# Reshaping a minibinder against UPF0102 protein CAY53_06025

The target is UPF0102 protein CAY53_06025 from Desulfobulbus oralis.

Target sequence: MKKPDSRAAGRAGEAAAVRYLQAKGYKILARNFYRAFAEVDIIAQDRDTLVFVEVKARSSARYGSPAEAVTAAKRLRLSKIALEYMMQAGLEQCPARFDVIAVQLDHEGHAMHLEQIENAFETAI

Starting binder sequence: DDEKEKELTEKIEFLIKRFKRIYARAAKKDDDEDRETAEKRFESIIKKLKQASNIEEARKAIKKFLKQ

All structures and binding effects described here are computed predictions, not experimental measurements.

## Around the target's Phe37, Glu84 and Gln93

The first trial, K67Y, is strongly favored by the calculation. The starting design has no reliable placement on the target, but with Tyr67 in its third helix the binder settles into one. The ring lies against the target's Phe37 and Glu84, with a hydrogen bond to Glu84. Tyrosine plausibly suits this mixed patch by combining an aromatic face with a polar tip. The change is carried forward.

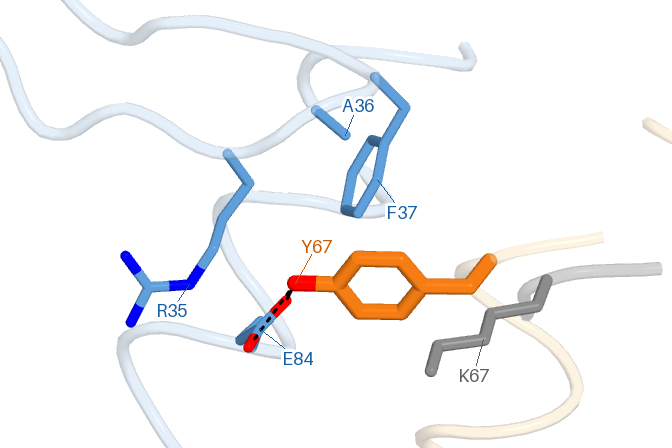
K67Y, with the old side chain in gray, the new one in orange, and target residues Arg35, Ala36, Phe37 and Glu84 in blue. Each close-up shows one of several predicted models, with close polar atoms joined by dashes; some don't hold up in repeat predictions, and the text doesn't count them.

K11F, in the binder's first helix, is predicted to weaken binding greatly relative to the best design so far. Lys11 rests against the target's Gln93, whereas the phenylalanine variant cannot be placed with confidence. A rigid, nonpolar ring is probably a poor match for this polar loop.

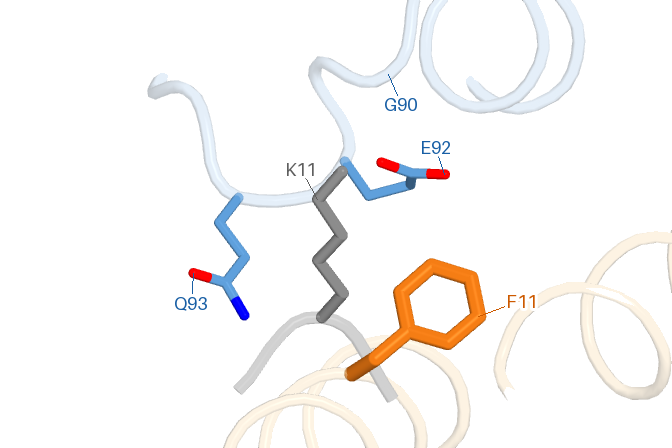
K11F beside the target's Gly90, Glu92 and Gln93.

L66P is strongly disfavored by the calculation. The binder's Leu66 lies against Lys80 and Glu84 on a target helix, and with proline no dependable complex emerges. Proline lacks the backbone NH that a helix uses for hydrogen bonding, so it may distort the binder's third helix as well as remove leucine's packing.

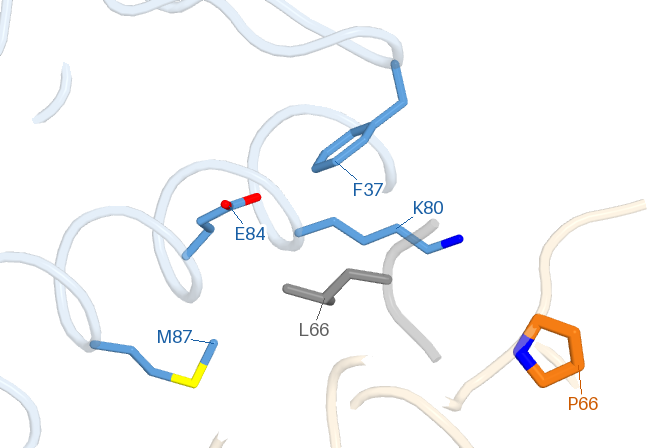
L66P overlaid on the earlier design's pose, with the target's Phe37, Lys80, Glu84 and Met87.

The calculation also strongly disfavors L15W. Leu15, in the binder's first helix, touches the target's Met87 and Glu92. Tryptophan keeps these neighbors and reaches the target's Leu83, but binder Ile22 leaves target Lys80, among other shifts. The large ring may crowd a site sized for leucine, so touching more of the target need not help.

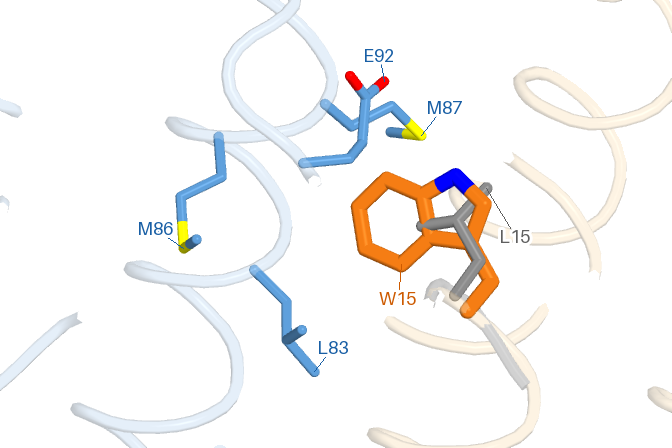
L15W among the target's Leu83, Met86, Met87 and Glu92.

Y67R is predicted to weaken binding. Where tyrosine meets the target's Phe37 and Glu84, arginine finds no lasting partner, and the salt bridge from binder Lys63 to Glu84 also disappears. Together with the starting lysine, this suggests that position 67 is better served by a ring than by a flexible, positively charged chain.

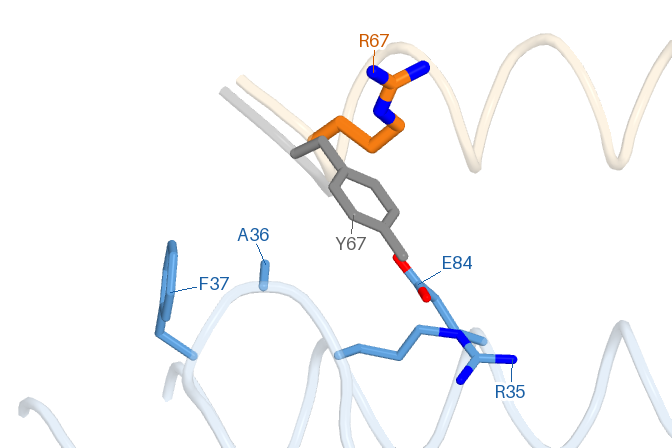
Y67R near the target's Arg35, Ala36, Phe37 and Glu84.

E10R leaves predicted binding about the same. Glu10, in the binder's first helix, only grazes the target's Gln93, while arginine leans on it and forms a hydrogen bond. Binder Lys11 loses its own contact with Gln93, so the change may simply trade one interaction for another. It is not kept.

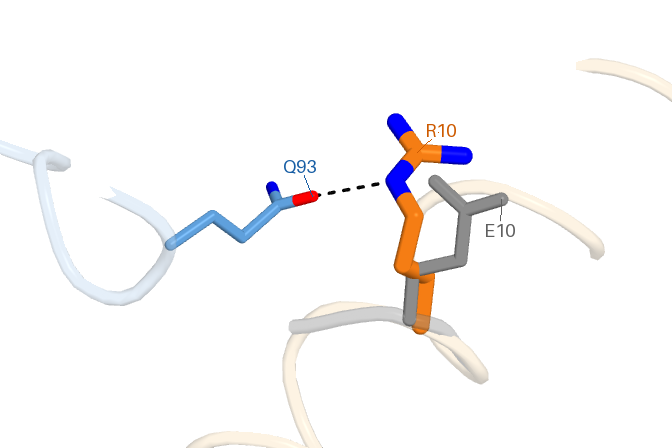
E10R next to the target's Gln93.

## Around the target's Met87, Glu92 and C-terminal tail

R59S is neutral in the calculation. Arg59, in the binder's third helix, lies against the target's Met87, hydrogen-bonds to its backbone and forms a salt bridge with the target's Glu92. Serine merely brushes Met87. Binder Lys11 now pairs with Glu92, which may offset the loss. The best design so far retains Arg59.

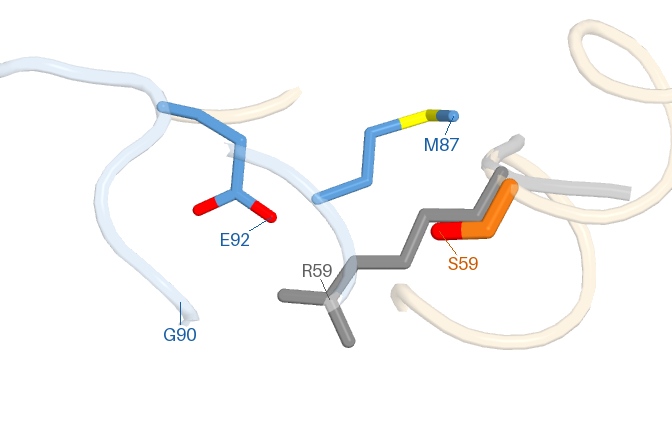
R59S with the target's Met87, Gly90 and Glu92.

R18N is predicted to weaken binding sharply. From the binder's first helix, Arg18 stretches across the target's Leu83 and Met86 and hydrogen-bonds to the target backbone at Glu92 and Cys94. The asparagine variant has no convincing bound arrangement. Its short, polar side chain probably can neither cover the hydrophobic residues nor reach that backbone.

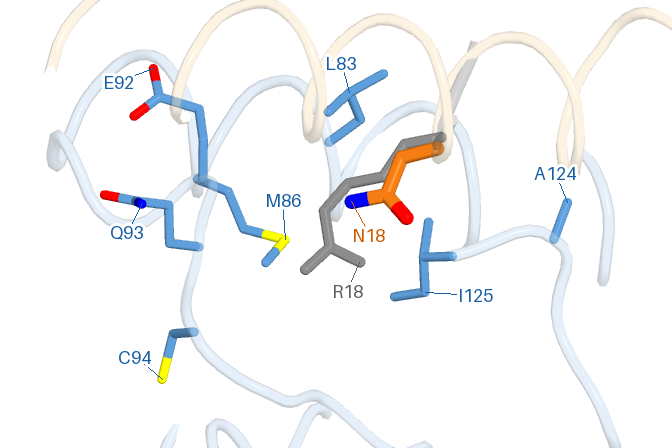
R18N overlaid on the earlier design's pose, with target residues including Leu83, Met86, Glu92 and Cys94.

With R25K, predicted binding is essentially unchanged. Arg25, further along the binder's first helix, hydrogen-bonds to the target backbone at Glu122 and Thr123 and rests on Thr123 and Ala124 in the same tail. Lysine keeps only the Ala124 contact, suggesting that those hydrogen bonds contribute little on balance. Arg25 stays.

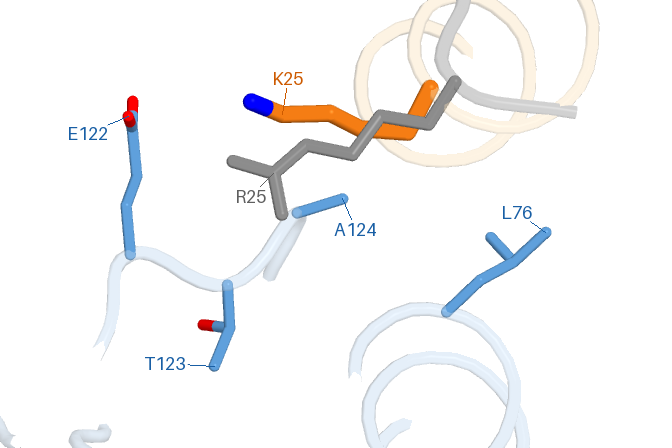
R25K beside the target's Leu76, Glu122, Thr123 and Ala124.

F65I makes no appreciable difference to the prediction. Phe65, in the binder's third helix, just skims the target's Lys80, and isoleucine has no persistent contact. Nearby, binder Tyr67 shifts from the target's Phe37 to its Ala36 and Lys80. Position 65 seems peripheral enough to accept either hydrophobic residue, and phenylalanine is retained.

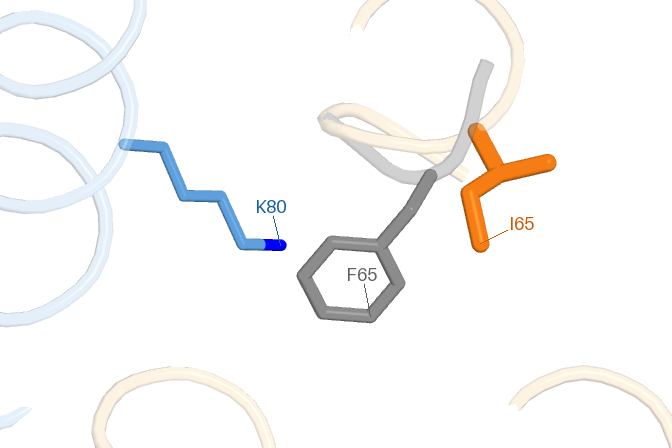
F65I near the target's Lys80.

I55D is heavily disfavored by the calculation. Ile55, in the binder's third helix, hardly reaches the target's Glu92, and aspartate makes no stable contact. Binder Tyr67 also loses its packing against target Glu84, but the contacts do not readily explain so large an effect. The new charge might repel Glu92 or disturb the binder's own hydrophobic packing.

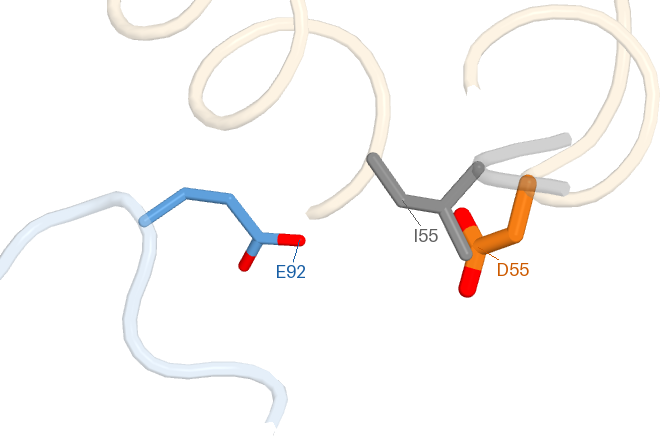
I55D near the target's Glu92.

R18K has little effect on predicted binding and is not adopted. Lysine gives up arginine's hydrogen bonds to the target backbone but still covers the target's Leu83 and Met86. Set beside the asparagine trial, this suggests that binder position 18 depends on a long aliphatic stem, perhaps with a positive tip, more than on those bonds.

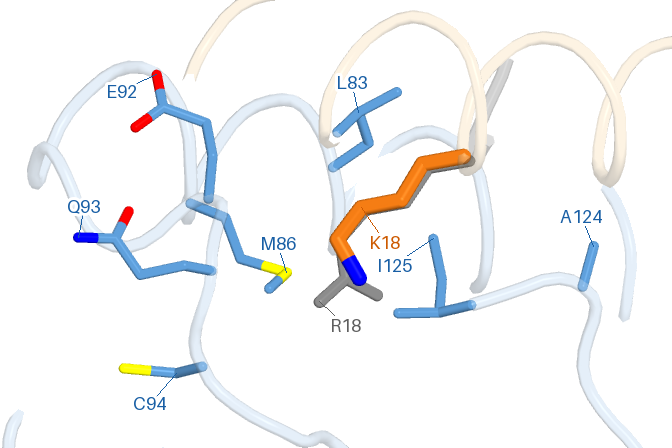
R18K with target residues including Leu83, Met86, Glu92 and Cys94.

## Along the target's Ala72 to Met87 helix and the following loop

K29L is predicted to strengthen binding. Lys29, at the far end of the binder's first helix, has no consistent partner, while leucine settles against the target's Ala72 and Leu76. Covering this nonpolar patch likely extends the interface enough to outweigh some loosened contacts with the target's tail. Leu29 joins Tyr67 in the best design so far.

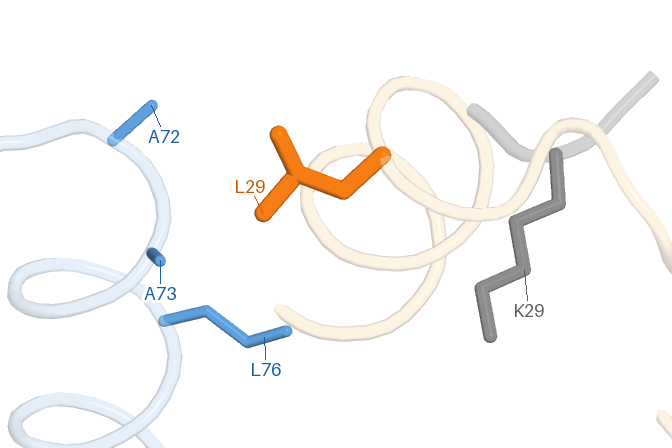
K29L, with the old binder overlaid on the new pose, beside the target's Ala72, Ala73 and Leu76.

The calculation is indifferent to E7K. Glu7, early in the binder's first helix, has only a glancing contact with the target's Gln93, and lysine holds none steadily. The position appears too remote for a charge reversal to matter, and Glu7 remains.

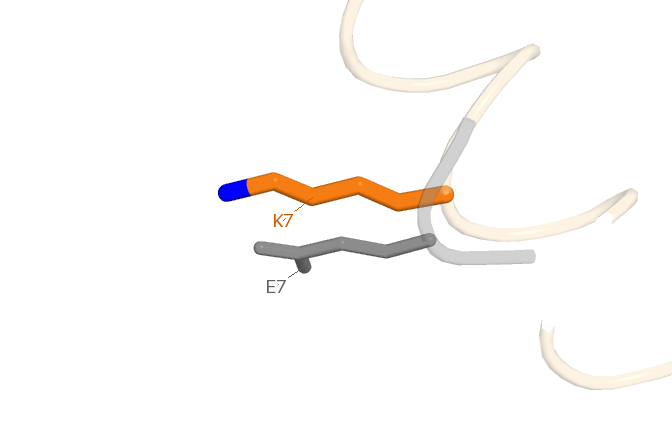
E7K, with no target residue close enough to be drawn.

L66Q is disfavored by the calculation. In the best design so far, Leu66 fits against the target's Phe37, Lys80 and Glu84. Glutamine hydrogen-bonds to Glu84 and the Lys80 backbone but leaves Phe37, and binder Arg18 loses touch with target Leu83. Polar groups must shed water to form such bonds, so they probably fail to repay the lost hydrophobic packing.

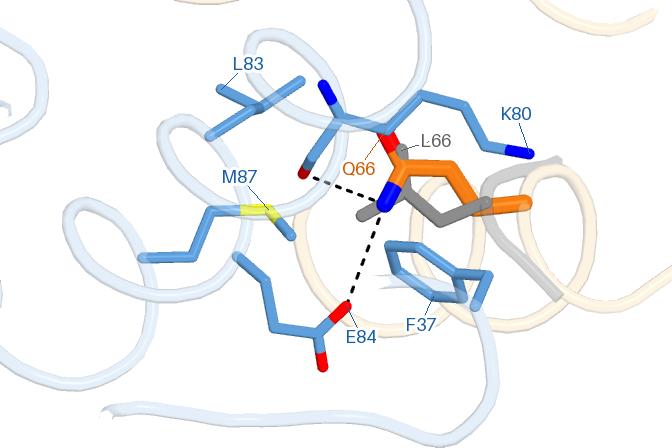
L66Q among the target's Phe37, Lys80, Leu83, Glu84 and Met87.

F14L leaves the prediction about where it stands. Either side chain, projecting from the binder's first helix, rests against the target's Gln93, so an aromatic ring seems unnecessary for this contact. The change is not carried forward.

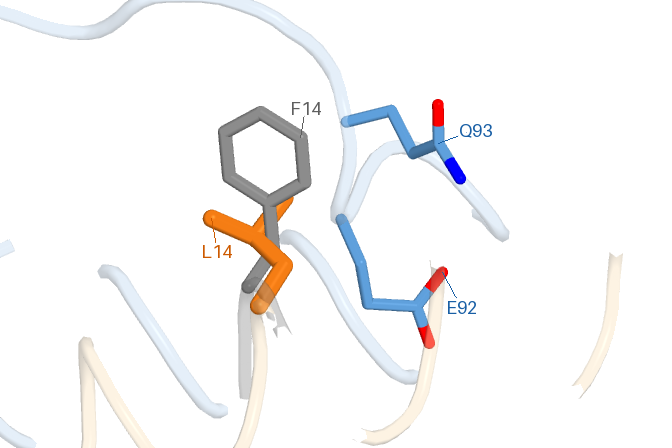
F14L beside the target's Glu92 and Gln93.

The calculation favors R59H, which enters the best design so far. Histidine stays against the target's Met87, without arginine's backbone hydrogen bond, and replaces the salt bridge to target Glu92 with a hydrogen bond. Binder Lys11 gains packing against Glu92 and a hydrogen bond to the target's Gly90 backbone. Since serine is neutral here, histidine may succeed by keeping the Met87 contact while leaving Lys11 more room than arginine does.

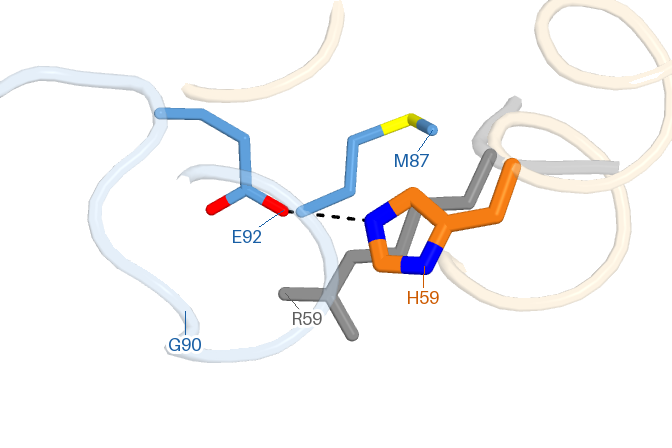
R59H with the target's Met87, Gly90 and Glu92.

A26E produces no clear shift in predicted binding and is not kept. Like alanine, glutamate at this site in the binder's first helix touches the target's Leu76, and it adds a salt bridge to the target's Lys80. Binder Tyr67 regains contact with target Glu84, while binder Arg25 loses a hydrogen bond to the tail. The cost of pulling charges out of water may cancel the gains.

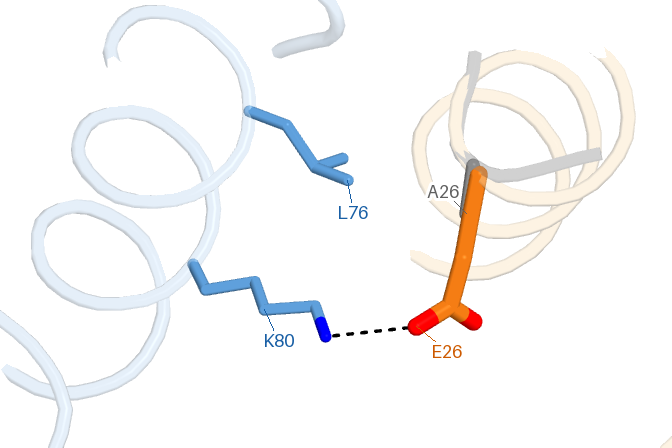
A26E beside the target's Leu76 and Lys80.

## The interface as a whole

The best design overall carries K67Y+K29L+R59H. The calculation strongly favors it over the start and models its interface with confidence.

Final binder sequence: DDEKEKELTEKIEFLIKRFKRIYARAAKLDDDEDRETAEKRFESIIKKLKQASNIEEAHKAIKKFLYQ

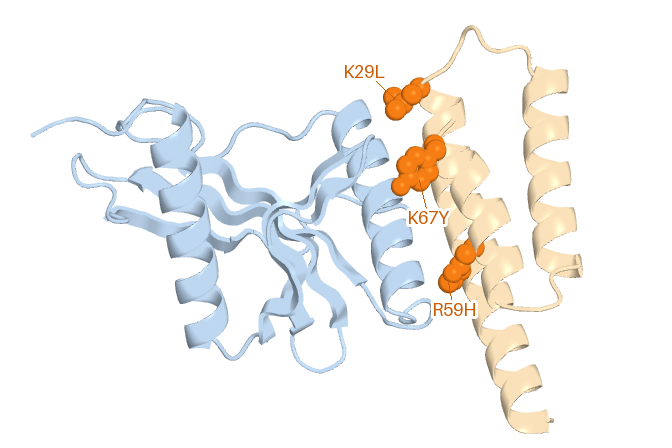
The final complex, with the target in pale blue, the binder in pale orange and the side chains of K67Y+K29L+R59H as orange spheres.

The predictions favor a binder that covers the nonpolar face of the target's helix. Binder Leu15, Ile22 and Ile62, with the stem of Arg18, cover the target's Leu83, Met86 and Met87, and binder Leu29 extends that cover to the target's Ala72 and Leu76. Beside the target's Phe37, the preferred binder residues are leucine at 66 and an aromatic tyrosine at 67. Position 18 calls for a long side chain, either arginine or lysine. Facing the target's polar loop around Glu92, the calculation prefers binder Lys11 and His59, which can both pack and form hydrogen bonds.

The predictions argue against proline or glutamine at binder position 66, a flexible positive side chain at 67, bulky rings at 11 or 15, a short polar residue at 18, and an acid in place of Ile55. The changes tried at 7, 10, 14, 25, 26 and 65 are tolerated without benefit, and an added hydrogen bond or salt bridge does not by itself ensure stronger predicted binding.